# A helical minibinder against a DUF968 domain

The surface this binder covers is a hydrophobic helix face, edged with charged side chains and flanked by loops. It belongs to a DUF968 domain-containing protein from Enterobacteriaceae. All structures and binding effects described here are inferred by computation, not observed in experiments.

Target: KTVVSIAVDPESPESFMRRPKRCRWVNEKYTRWVKTQPCACCGKPADDPHHLIGHGQGGMGTKSHDIFTLPLCREHHNELHADPLAFEKKYGSQIELIFRFLDHAFATGVLG

Starting binder, 77 residues: EEEEEEEDEEEFDSDEQAQMDIAADALMMLSKYKANKGVGKGRVKRRIRRFLRKAERKGFNKYLIAILKRILKIIDQ

The target's helix presents Ile95, Phe99, Leu102, Asp103 and Phe106, while its loops contribute Trp25, His55, His65, Ile67, Phe68 and Gly112. The binder lays its first and third helices across this surface. Each trial modifies the best design so far, called the working design, and is compared with it.

## The helix face and its margins

Trial 1 combines Q19L and I67G, and the predicted affinity declines sharply. Binder Gln19, in helix 1, originally rests against target Phe99, but leucine finds no steady partner. Binder Ile67, in helix 3, lies across target Leu102, Asp103 and Phe106, whereas glycine only grazes Phe99, and the pose shifts. Glycine removes hydrophobic surface and tends to destabilize helices, though either substitution could be responsible. Neither is kept.

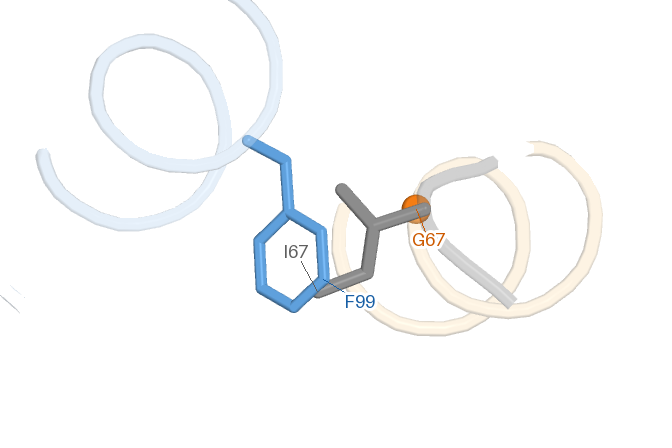
I67G near target Phe99, with the old binder laid onto the new pose; in close-ups the old side chain is gray, the new one orange and target residues blue. The close-ups each come from a single predicted structure, whose polar contacts are dashed; the discussion ignores those that don't recur across predictions.

Trial 2 makes D21S, and the variant is predicted to bind about as well as the working design. Neither side chain at this helix 1 position holds a steady target contact, which probably explains the indifference. Aspartate stays.

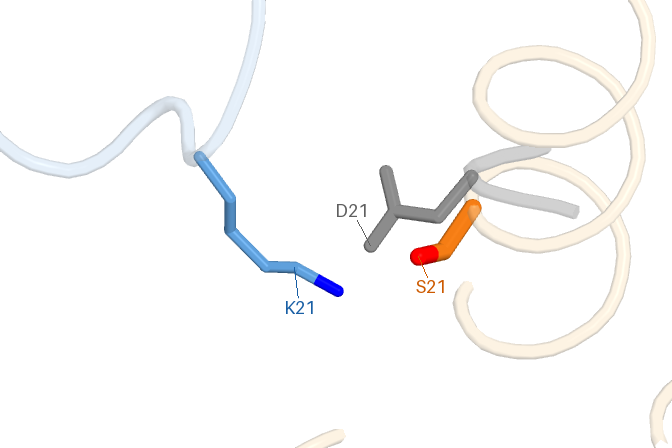
D21S, shown with target Lys21.

Trial 3 pairs E16I with D25N: likely no change in predicted binding. Binder Glu16, in helix 1, hydrogen-bonds to target His55 and lies against both His55 and Ile95. Isoleucine keeps the packing without the bond, suggesting that the bond is dispensable. Binder position 25 has no steady partner before or after. The pair is set aside.

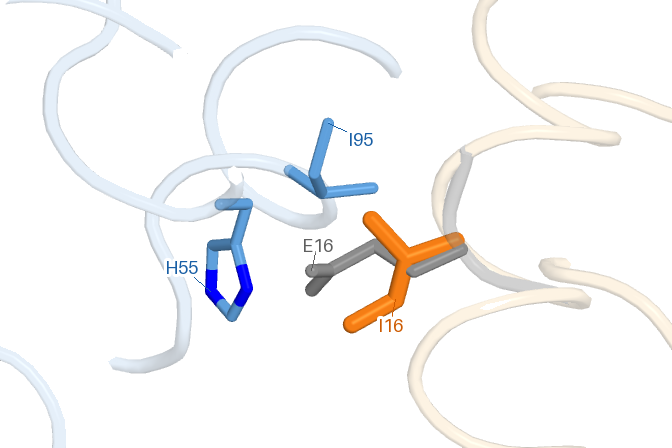
E16I beside target His55 and Ile95.

In trial 4, with E16Y and A24V, the modelled affinity holds steady. Tyrosine likewise preserves packing against target His55 and Ile95 and gives up the hydrogen bond. In helix 1, binder Ala24 touches target His65, and valine also reaches target Ile67 and Phe68. The wider contact brings no net gain, and neither substitution is retained.

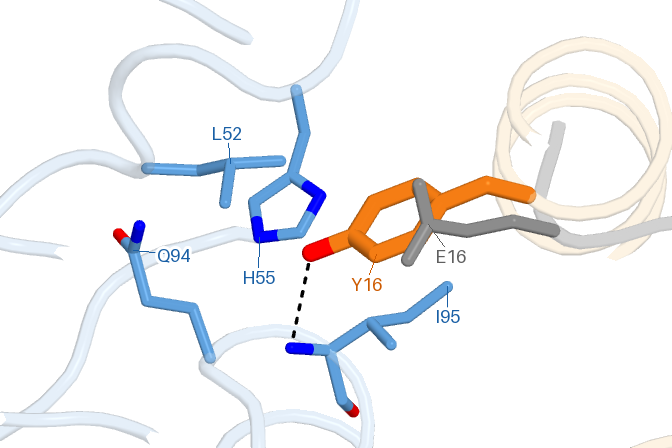
E16Y among target Leu52, His55, Gln94 and Ile95.

Trial 5 makes R70S, giving a predicted equal of the working design. Binder Arg70, in helix 3, forms a salt bridge with target Asp103 and leans on Phe106 and Ala107; serine keeps only Phe106. The bridge may be worth little, as is common when water competes for charged groups. Arginine remains.

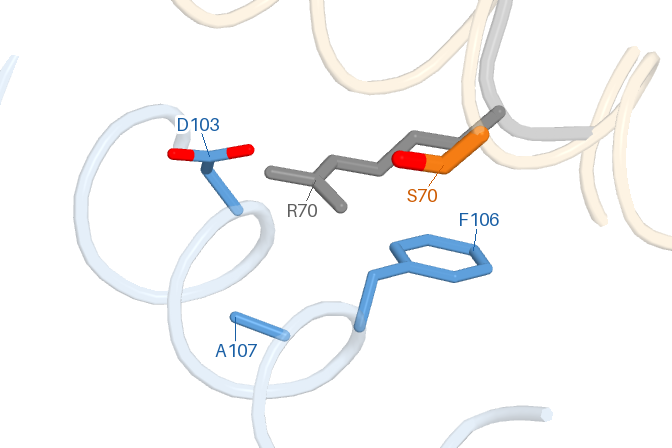
R70S with target Asp103, Phe106 and Ala107.

## The loops at either side

Trial 6 tests A24L alone: likely better binding, by prediction. Leucine meets target His65, as alanine does, but the pose shifts. Binder Leu27 moves off target Phe106 and onto Trp25, and binder Met28 leaves target Cys23. The larger hydrophobic side chain may seat helix 1 more favorably against the loops, although its own contacts do not explain the gain. A24L enters the working design.

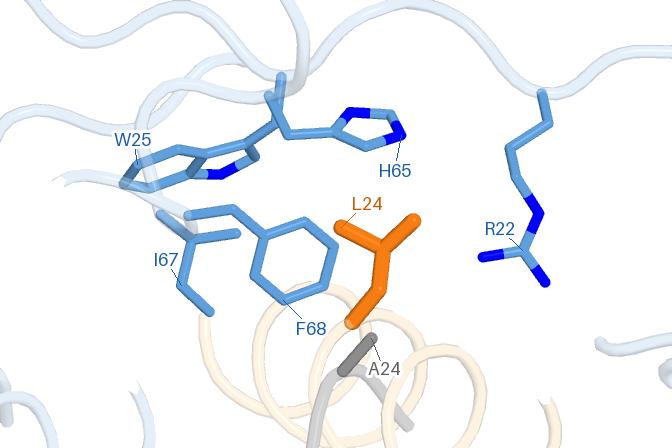
A24L amid target Arg22, Trp25, His65, Ile67 and Phe68.

For trial 7, with K34A and R70L, the computed affinity falls steeply. Binder Lys34, in helix 1, lies against the target's terminal Gly112 and hydrogen-bonds to its backbone; alanine cannot reach it. Leucine at binder position 70 retains target Phe106 but loses the Asp103 salt bridge and the Ala107 contact, and the pose shifts. Because R70S sheds those same contacts harmlessly, suspicion falls on K34A, but the pair does not isolate it. Both are rejected.

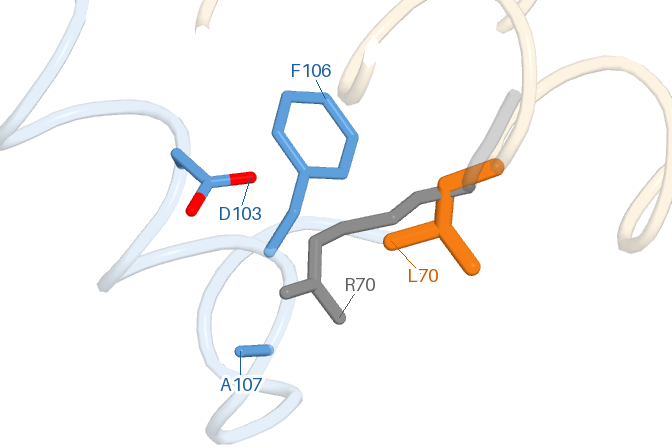
R70L with target Asp103, Phe106 and Ala107.

Trial 8 introduces D21N and R47H, and the variant is expected to be an equivalent binder. In the current pose, binder Asp21 forms a salt bridge with target Arg22, which neutral asparagine replaces with simple contact. Binder position 47, in helix 2, has no steady target contact in either form. The charge at position 21 appears nonessential, and the working design stands.

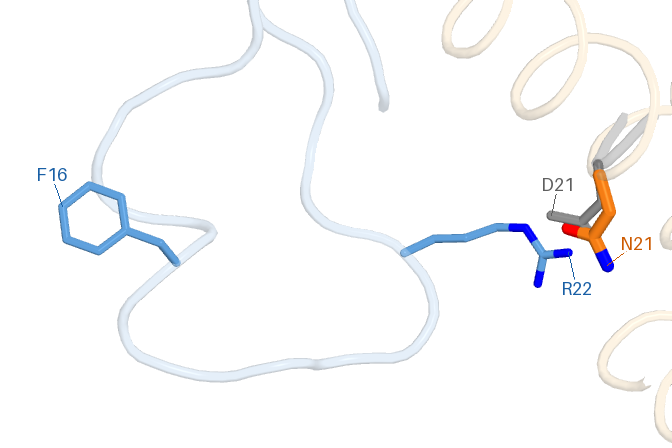
D21N near target Phe16 and Arg22.

Trial 9 joins D25R and L27M in helix 1: predicted binding is likely unchanged. Binder Asp25 now pairs with target Arg22, and arginine abandons that salt bridge; binder Asp21 loses its own as the pose shifts. Flexible methionine keeps the contacts of Leu27 with target Trp25 and Ile67 and adds Ile6, Phe106 and Leu111. Broader packing may offset lost charge pairing, or both may matter little. Neither substitution is adopted.

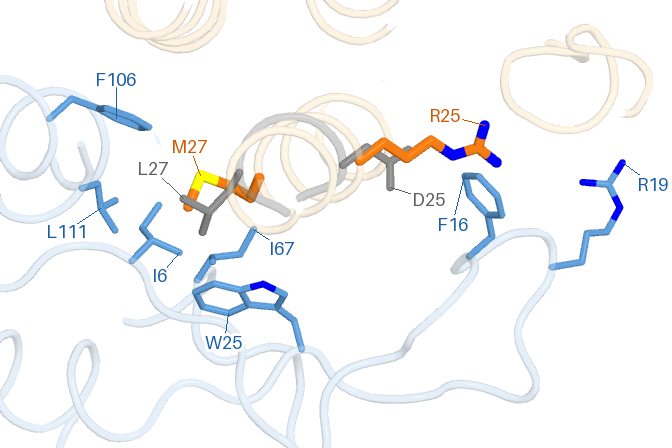
L27M and D25R with target Ile6, Phe16, Arg19, Trp25, Ile67, Phe106 and Leu111.

With L24S and Y63Q in trial 10, the predicted affinity declines. Serine touches target His65, as leucine does, and also Phe68, but the pose shifts and binder Leu27 returns from target Trp25 to Phe106. In helix 3, glutamine keeps the partners of binder Tyr63, target Phe99, Arg100 and Asp103, without an aromatic ring. Undoing the Leu24 arrangement is a plausible cause, though the missing ring may also count. Both are discarded.

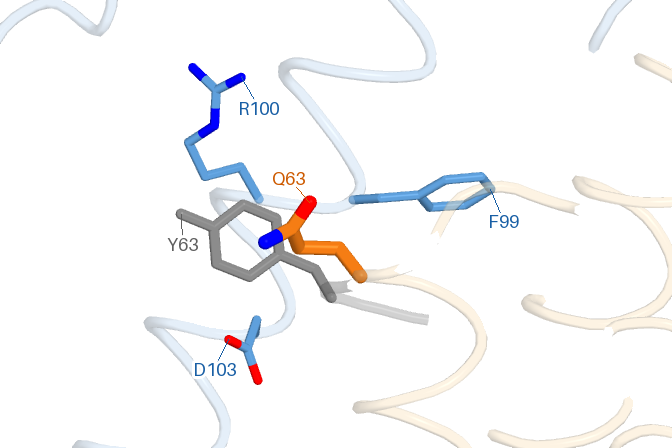
Y63Q against target Phe99, Arg100 and Asp103.

## From the central phenylalanines to Trp25

Trial 11 combines Q19S and I67R, and the variant is predicted to be a far weaker binder. It cannot be placed on the target reliably, so its contacts are unknown. Serine shortens the side chain that meets target Phe99, while arginine brings length and charge to where binder Ile67 covers target Leu102, Asp103 and Phe106. Either could disrupt this largely hydrophobic patch, and neither is kept.

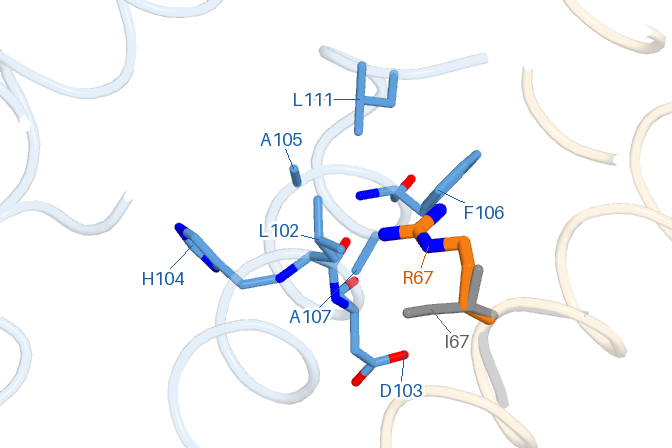
I67R laid onto the earlier design's pose, with target Leu102, Asp103, Phe106 and neighboring residues.

Trial 12 makes S31Q and G38P: the prediction is likely better binding. Binder Ser31, in helix 1, only brushes target Ala7, whereas the longer glutamine lies against target Trp25 and hydrogen-bonds to it. As the pose shifts, binder Leu24 also meets Trp25, while binder Leu30 and Ile74 leave target Phe106. Binder position 38 has no steady target contact either way, but proline may stiffen its loop. The Trp25 contacts offer an explanation, though the credit cannot be divided. Both substitutions join the working design.

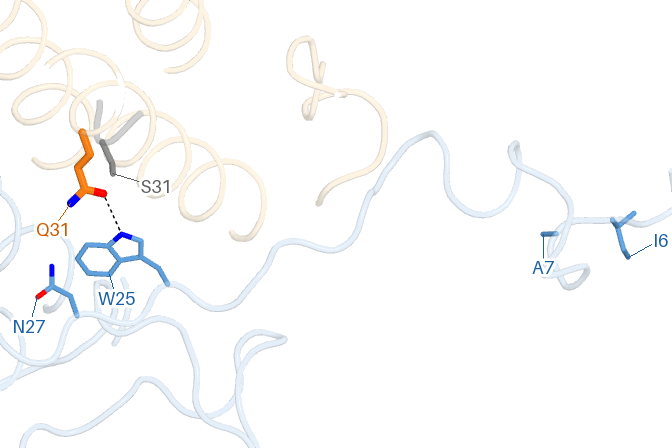
S31Q with target Ile6, Ala7, Trp25 and Asn27.

For D13E, in trial 13, the computed affinity holds steady. This binder loop position keeps its negative charge and engages the target with neither side chain, so the extra length presumably has nothing to act on. Aspartate is retained.

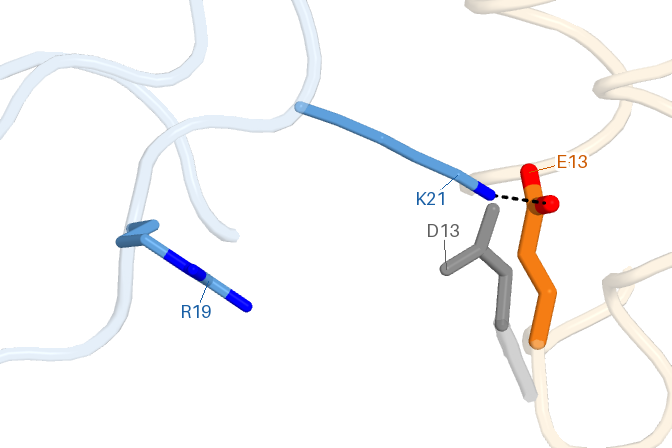
D13E, shown with target Arg19 and Lys21.

Trial 14 pairs Q19L with I67V, yielding a much weaker predicted binder. Leucine touches target Phe99, as glutamine does. Valine keeps the isoleucine's contacts with target Leu102, Asp103 and Phe106 and adds Phe99. However, the pose shifts, binder Leu27 leaves target Trp25, and binder Asn61 leaves Phe99. These modest changes do not readily explain so large a loss. The pair is dropped.

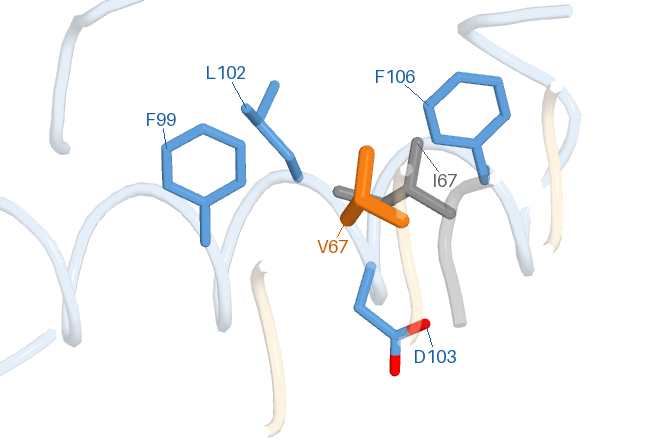
I67V against target Phe99, Leu102, Asp103 and Phe106.

Trial 15 makes Q19V alone: likely far worse binding, according to the model. Valine still meets target Phe99, but binder Leu27 loses target Trp25 and binder Arg70 loses its bridge to target Asp103, despite new packing by binder Ala23 and Leu30. Here position 19 alone is responsible. Since variants carrying leucine or serine also fare badly, glutamine's combination of length and a polar tip may matter, although the contacts do not show how. The earlier losses therefore cannot be assigned to binder position 67. Gln19 stays.

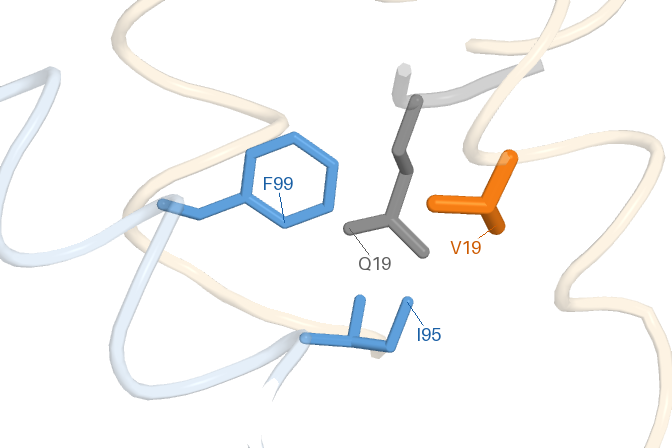
Q19V beside target Ile95 and Phe99.

## The charged rim

In trial 16, with D21N and A66R, the predicted affinity improves. Binder Asp21 gives up salt bridges to target Arg19 and Arg22, with asparagine still touching Arg22, and binder Glu10 gains a bridge to Arg22. In helix 3, binder Ala66 scarcely reaches target Asp103, while arginine lies along it and pairs with its charge. The neutral result with D21N in trial 8 points toward A66R, but that trial uses an earlier design and a different companion substitution. Both are kept.

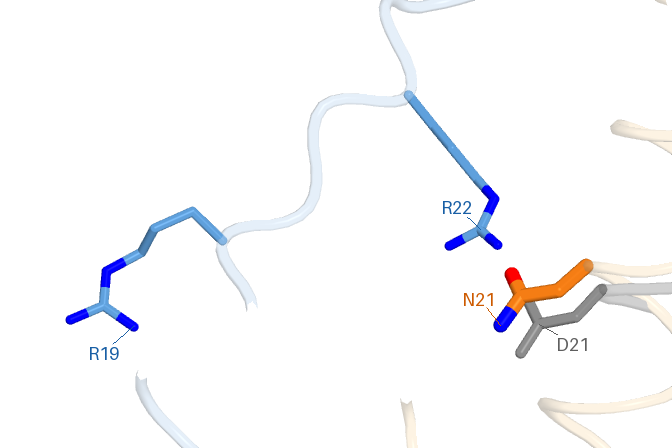
D21N with target Arg19 and Arg22.

## The complete interface

The best design carries D21N, A24L, S31Q, G38P and A66R. It is predicted to bind far better than the starting design, with a confidently modelled interface.

Final binder: EEEEEEEDEEEFDSDEQAQMNIALDALMMLQKYKANKPVGKGRVKRRIRRFLRKAERKGFNKYLIRILKRILKIIDQ

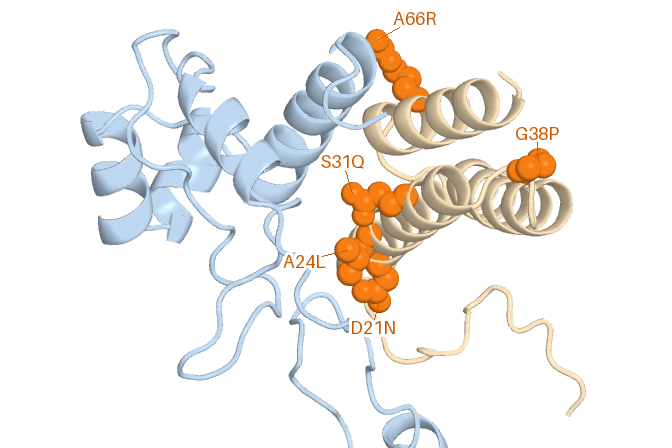
The final complex, with the target pale blue, the binder pale orange and side chains that differ from the start as orange spheres.

The predictions favor a binder that covers the target's hydrophobic helix while reaching the loops on both sides. Against target Phe99, the clearest preference is for glutamine at binder position 19. Binder Tyr63 and Ile67 supply aromatic and aliphatic packing along that helix, though neither is tested alone. Toward target Trp25 and His65, the favored designs have leucine at binder position 24, a hydrophobic residue at 27 and a hydrogen-bonding glutamine at 31, accompanied by loop Pro38. They also keep a long, basic side chain at 34 for target Gly112 and place arginine at 66 for target Asp103.

Binder positions 13, 16, 21, 25 and 47 appear tolerant of the substitutions tried, as does 70 of serine. The predictions argue against replacing Gln19 and, less certainly, against shortening Lys34, putting serine at 24, or placing glycine or a charge at 67.